Side-chain changes in a minibinder against a Thoeris anti-defense 2-like protein

The binder covers a mostly helical surface of the target, a Thoeris anti-defense 2-like domain-containing protein. Methionines and leucines give this surface an oily character, with several glutamates around them and a phenylalanine in a connecting loop. The binder has 77 residues and faces the target with its second and third helices.

Target sequence: MEISHELKGVTLEEMKEMGASFGIGMAIELMKEERIRVARRGWNGKDMFLAYQSGYPDGIPINKNTAEATGIKEGTVCKFQPYIMMKTADNTFVPWLASQTDLLAEDYYIVE

Starting binder sequence: GMSNISDEELFAAFEETKKAIKEGKPHMQAAWYLFYLMLRRQSRYSKSSDKKKREIAEKLKAAIYELRDMIKEVKAQ

This is the structural model for those sequences.
């Protein structure tokens, strides 16, 4: 019996199925390193989650909207750093503004 | 962070976690983090050209299965 095949049954998917619950530190690592979504069990809204938005660290030519907002010439190559995105209960995406309660929470879980 | 701890410290944390579970006083969030840390290191070490790291990967695999079984037993209560 091959050892590597047995270990495949112990994966991020099994952690999710076993009901893994964890704090903000692990939640951030999972989003950044594994590119999976997480949420808090305490959120009452359905379909809420956090995800890592990788941005454009190598740069992208900015469009007219960004140029108008910033005063930077349209088409200038600008870098956009990554951030954590939140899907809200009303089906919108916003940059996540973590509360003190979010920072101290230990009820994070892996979302499908 | 915890991702920088030595192999010896990681196995010591594993032994402490097992002790806490056996004593009925587990901090389950810490147990899940340890589980994840061991998974990441096992995966990296199993692919290493360094024979010593591949040997540690086998020890990590055994520890991962043991911790999984202990966690499953806790949740069945």
């Amino acid at each position: 019996m091959e050892i590597s095949h047995e270990l495949k049954g112990v994966t991020l998917e099994e952690m999710k199925e076993m009901g893994a619950s964890f704090g903000i530190g692990m939640a951030i690592e999972l989003m950044k390193e594994e590119r999976i979504r997480v949420a808090r069990r305490g959120w009452n809204g359905k379909d809420m989650f956090l995800a890592y938005q990788s941005g454009y660290p190598d740069g992208i030519p900015i469009n007219k909207n960004t140029a108008e907002a910033t005063g930077i010439k349209e088409g200038t190559v600008c870098k956009f750093q990554p951030y954590i995105m939140m899907k809200t209960a009303d089906n919108t995406f916003v940059p996540w503004l973590a509360s003190q309660t979010d920072l101290l929470a230990e009820d994070y879980y892996i979302v499908e | 962070g915890m991702s920088n701890i030595s192999d010896e410290e990681l196995f010591a944390a594993f032994e402490e976690t097992k002790k806490a579970i056996k004593e009925g006083k587990p901090h389950m969030q810490a147990a899940w983090y340890l589980f994840y840390l061991m998974l990441r290191r096992q995966s990296r070490y199993s692919k290493s050209s360094d024979k010593k790291k591949r040997e540690i990967a086998e020890k990590l695999k055994a520890a991962i299965y043991e911790l999984r079984d202990m966690i499953k037993e806790v949740k069945a209560q």

All structures and outcomes here are computed, so each gain or loss in binding is a prediction rather than a measurement. Every variant is made from, and compared with, the best design so far, called the reference. Changed positions always belong to the binder.

1. The first variant changes F to M at position 35 and Y to I at position 36, both in the second helix. F35 rests against target M15, while Y36 lies against target L12, M26, L30 and E34 and hydrogen-bonds to that glutamate. The result is a large predicted loss, and the starting design remains the reference. The variant cannot be placed reliably on the target, so its contacts are unknown. Removing two neighboring rings probably costs much packing, and isoleucine cannot supply the hydrogen bond.

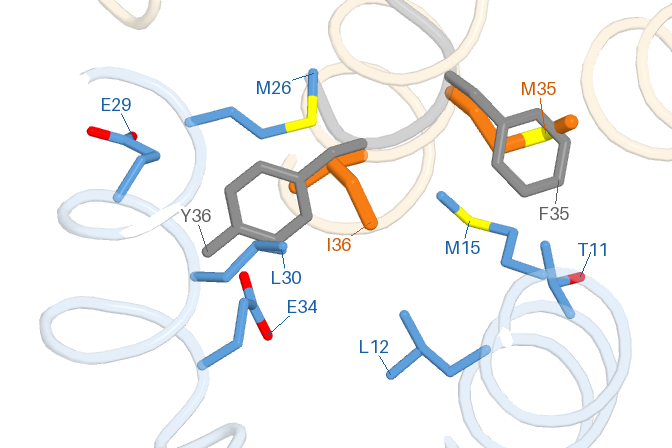
F to M at position 35 and Y to I at 36 near target M15, M26 and E34, with old side chains gray, new ones orange and target residues blue. Each close-up shows one of several predicted models, with close polar atoms joined by dashes; the text counts only contacts that most of the models share.

2. Q changes to P at position 29, near the beginning of the second helix. Q29 touches target F22 and E106 and hydrogen-bonds to the E106 backbone. The variant ranks better and becomes the reference. P29 touches the same residues without the hydrogen bond. Proline is often comfortable in a helix's first turn, where it may steady the backbone while offering a nonpolar ring to the target's phenylalanine.

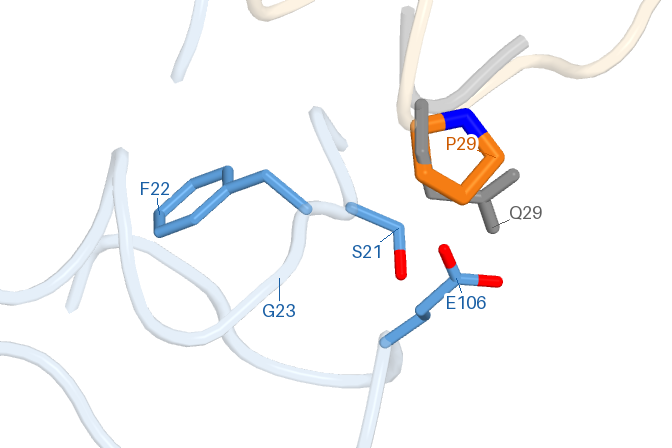
Q to P at position 29, beside target F22 and E106.

3. This variant combines Q to M at position 42 with R to K at position 68. Q42 touches target L7, and R68, in the third helix, contacts target M18 and forms a salt bridge with target E14. The modelled interface improves, and both changes are carried forward. The new residues keep those partners, while binder L39, S43 and K61 pick up target L12, K8 and L7, respectively. Methionine plausibly suits a leucine neighbor better than polar glutamine does, though neither change can be credited separately.

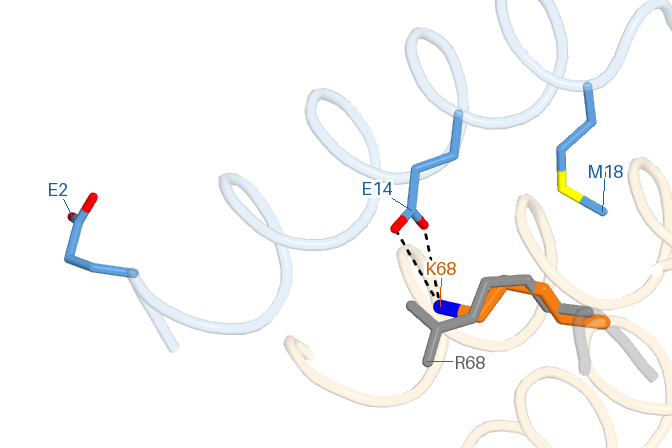
R to K at position 68, with target E14 and M18.

4. M changes to V at position 42, where the methionine leans on target L7. The variant scores far below the reference and is set aside. V42 still reaches L7, but the binder shifts: its M28 and W32 find new contacts, P29 leaves target F22 and E106, and H27 loses a hydrogen bond to E106. Valine is short and branches close to the backbone, so it may meet L7 only at the expense of the other end of the helix.

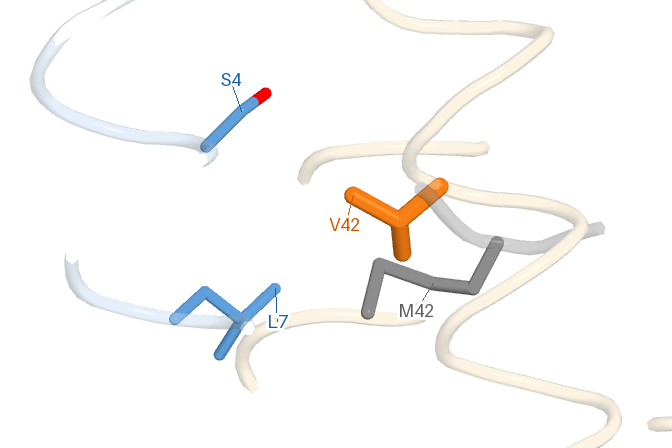
M to V at position 42, near target S4 and L7.

5. Y to Q at position 33 comes with K to T at position 72. Y33 lies against target M26 and E29 and hydrogen-bonds to E29, and K72 contacts target M18. The pair underperforms in silico and is not kept. Q33 only grazes M26, and T72 scarcely reaches M18. Both replacements appear too small to span the gap, and the missing hydrogen bond may add to the cost.

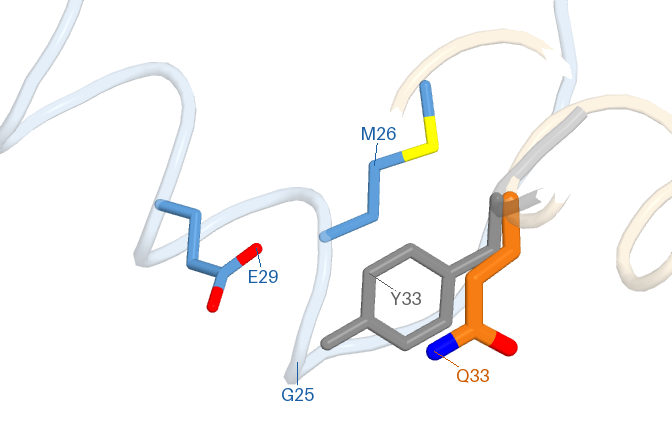
Y to Q at position 33, facing target M26 and E29.

6. P changes back to Q at position 29, where the proline sits against target F22 and E106. The variant ranks far worse, so P29 stays. Glutamine touches both residues but lacks the backbone hydrogen bond it makes in the starting design, and binder S43 loses target K8. Together with variant 2, this suggests that proline's advantage lies in its shape or rigidity, since the partners are the same.

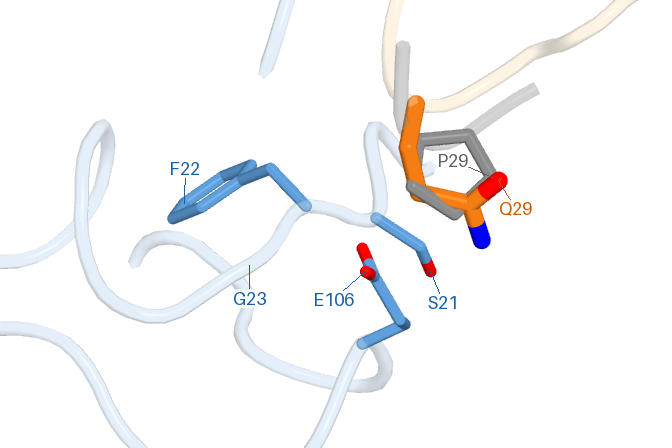
P to Q at position 29, beside target F22 and E106.

7. The changes are F to L at position 35 and K to L at position 75. F35 contacts target T11 and M15, while K75 touches target M18 and hydrogen-bonds to its backbone. There is a predicted gain, and this variant becomes the reference. Both leucines keep the old partners, without the hydrogen bond. Nearby packing rearranges: for example, binder L39 trades target L12 for L7, binder M42 gains target S4, and binder W32 leaves target M26. Leucine may fit well against the target's methionines, but either change could be responsible.

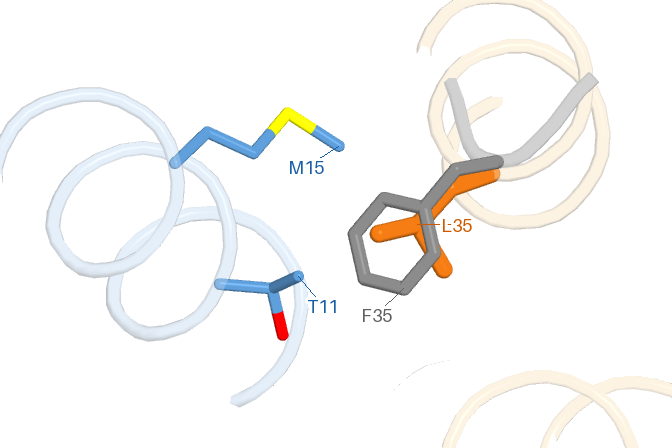
F to L at position 35, with target T11 and M15.

8. L changes to F at position 39, a second-helix site that meets target L7, K8 and T11. The modelled interface deteriorates, and L39 is retained. F39 touches target T11 and L12 instead, while binder L35 loses target T11 and binder M42 loses target S4. Despite some contacts gained elsewhere, the rigid ring seems too bulky to let its neighbors settle against this target helix.

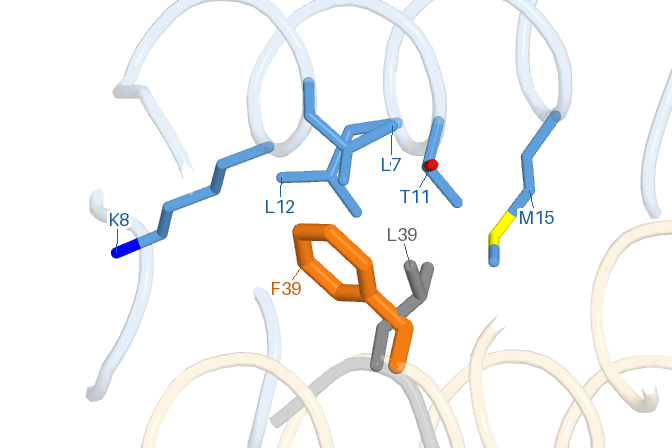
L to F at position 39, among target L7, K8, T11 and L12.

9. M changes to L at position 42, where methionine now touches target S4 and L7. The variant ranks about level with the reference, which keeps M42. L42 contacts only S4, binder K61 loses target L7, and binder K68 gains a hydrogen bond to target T11. Leucine is longer than valine and more at home in a helix, which may explain why it is tolerated where valine is not.

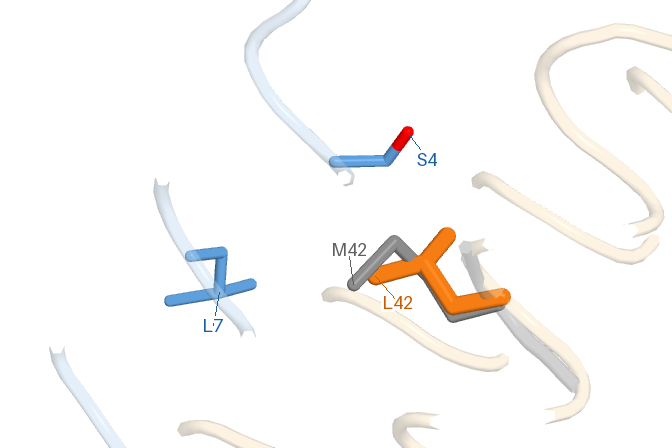
M to L at position 42, near target S4 and L7.

10. I changes to L at position 71 in the third helix, where isoleucine only brushes target M18. Predicted binding is essentially unchanged, and the reference stands. L71 makes the same glancing contact. Exchanging similar nonpolar side chains at the margin of the interface probably alters little that the target encounters.

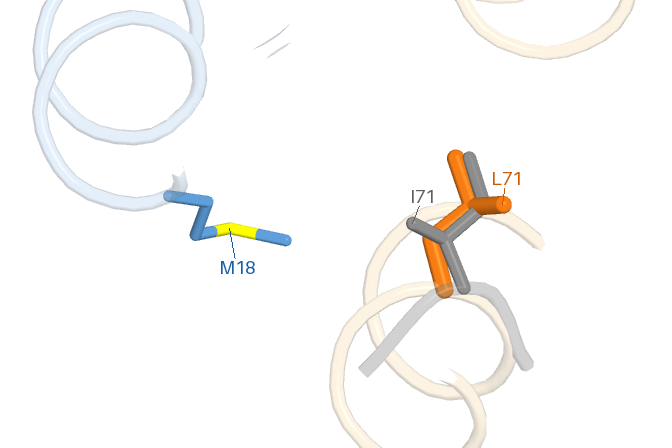
I to L at position 71, next to target M18.

11. This variant pairs M to E at position 28 with K to E at position 68. M28 has marginal contact with target S21, and K68 lies along target E14 in a salt bridge. The predicted loss is large, and neither change is kept. No dependable bound arrangement emerges. A likely cause is repulsion between binder E68 and target E14, although the added charge at position 28 may also be unwelcome on this glutamate-rich surface.

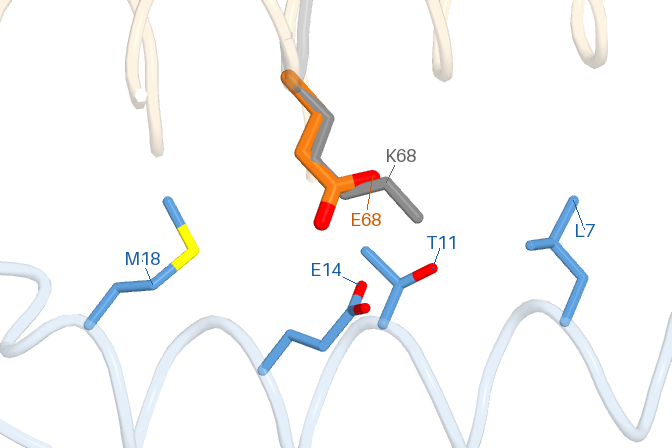
K to E at position 68, with the variant laid onto the reference's pose near target T11, E14 and M18.

12. L changes to P at position 37, in the middle of the second helix, where leucine hardly reaches target E29. The variant scores far below the reference and is dropped. P37 has no stable target contact. Binder Y33 exchanges its hydrogen bond to target E29 for bonds to target G23 and E106, while binder H27 and P29 lose E106. Unlike a proline at the helix's start, one here interrupts backbone hydrogen bonding and probably distorts the binding face.

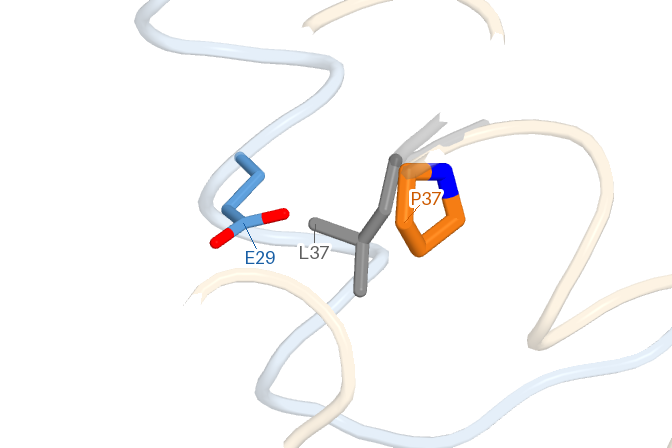
L to P at position 37, near target E29.

13. L to E at position 39 is combined with K to M at position 47. L39 contacts target L7, K8 and T11, whereas K47 just skims target M1. The pair ranks far worse, leaving the reference in place. E39 keeps K8 and T11 but loses L7, and M47 finds no lasting partner. Binder M42 and K61 also lose target S4 and L7, respectively. A charge in the closely packed site at 39 is the likelier cause, though it is not tested alone.

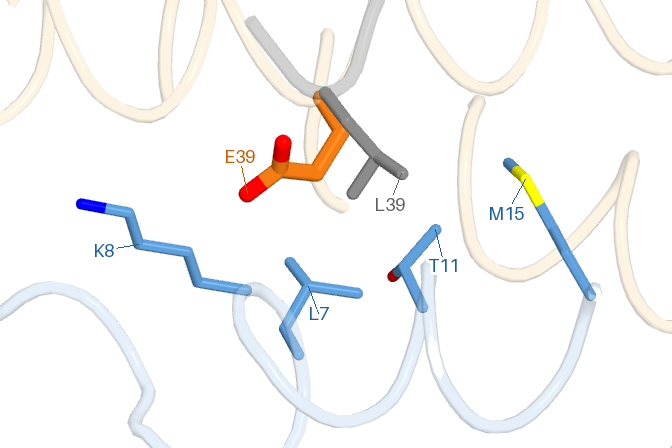
L to E at position 39, among target L7, K8 and T11.

14. The next changes are W to Y at position 32 and Y to M at position 36. W32 covers target M15, M18 and A20, and Y36 spans target L12, M26 and L30 while hydrogen-bonding to target E34. The modelled interface deteriorates sharply, so both original residues stay. Y32 gives up M15 for M26, and M36 touches target M26, E29 and L30, losing L12 and E34. The smaller side chains probably fill the oily center less completely, and methionine has no hydroxyl to offer the glutamate.

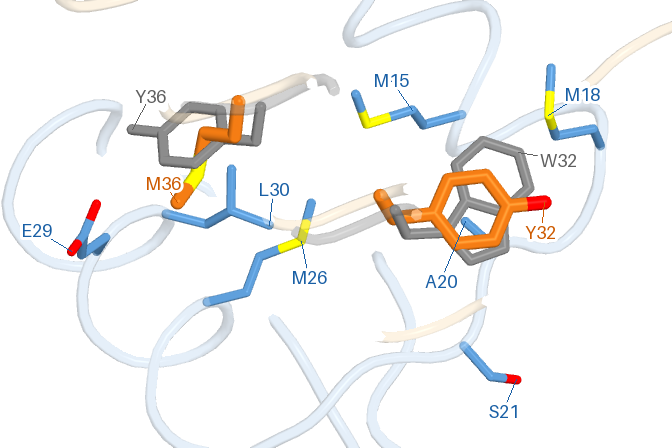
W to Y at position 32 and Y to M at 36, with target M15, M18, M26 and L30.

15. S changes to N at position 3, in a loop near the binder's amino terminus that makes only faint contact with target E29. The variant scores about the same as the reference and is not adopted. Binder N3 is just as peripheral, so one small polar residue seems to serve as well as the other.

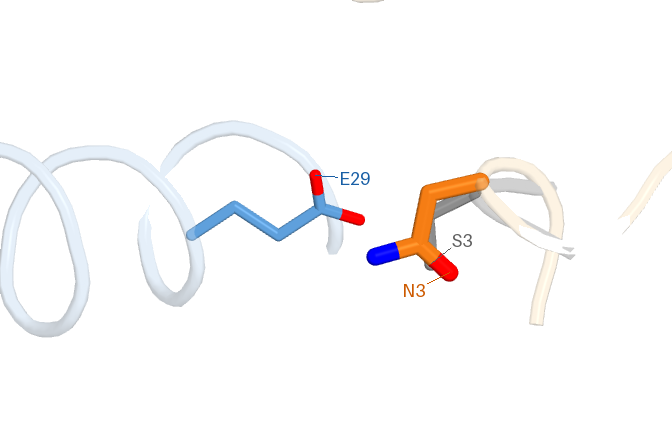
S to N at position 3, near target E29.

16. K to T at position 68 accompanies K to L at position 72. K68 forms the salt bridge with target E14, and K72 rests on target M18. The variant underperforms by a wide margin in silico, and both lysines remain. T68 touches target V10 instead of E14, while L72 keeps M18. Binder R40 and K61 lose target E33 and L7, respectively. Loss of the charge pair is a plausible reason, consistent with variant 11, but a contribution from position 72 cannot be excluded.

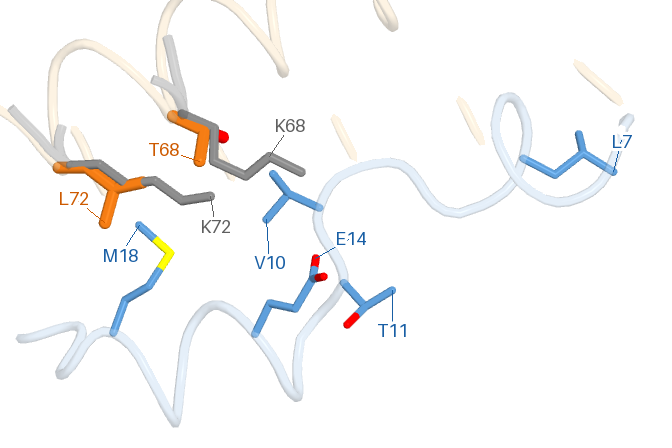
K to T at position 68 and K to L at 72, with target V10, E14 and M18.

17. W to I at position 32 is paired with Y to W at position 65. W32 sits over target M15, M18 and A20, and Y65 touches target L7. The outcome is a large predicted loss, and the reference is unchanged. The variant has no trustworthy placement, so contacts cannot explain the result. Isoleucine may be too small to replace the broad ring at 32, tryptophan may crowd position 65, or both.

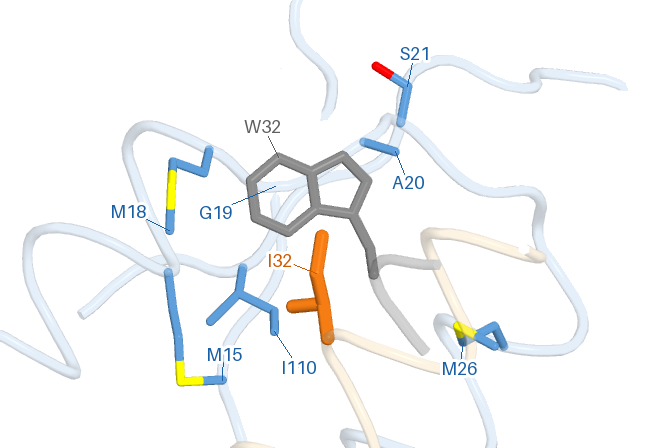
W to I at position 32, with target M15, M18, A20 and M26.

The best design overall is variant 7, which ranks far better than the start and has a confidently predicted interface. It carries Q to P at position 29, F to L at 35, Q to M at 42, R to K at 68 and K to L at 75.

Final binder sequence: GMSNISDEELFAAFEETKKAIKEGKPHMPAAWYLLYLMLRRMSRYSKSSDKKKREIAEKLKAAIYELKDMIKEVLAQ

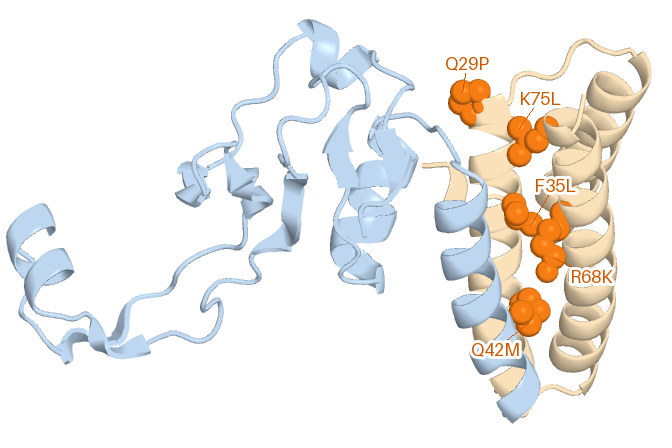
The final complex, with the target pale blue, the binder pale orange and the side chains that differ from the start as orange spheres.

The predictions favor a binder whose second helix lays large aromatic side chains across the target's oily center. Binder W32 covers target M15 and M18, while binder Y33 and Y36 touch target M26 and hydrogen-bond to target E29 and E34, respectively. The evidence for these rings comes from paired changes, so their individual worth is uncertain. Along the target helix bearing L7, T11 and M15, medium-sized nonpolar residues are favored: leucine at binder position 39, methionine or leucine at 42, and possibly leucine at 35. Proline is preferred to glutamine at position 29.

On the third helix, the favored design sets K68 against target E14, K72 and L75 against target M18, and K61 and Y65 against target L7. Peripheral positions 3 and 71 tolerate conservative changes. The predictions argue against shrinking the central aromatics, putting a ring or a negative charge at 39, using valine at 42, removing the positive charge at 68, or placing proline in the middle of the second helix.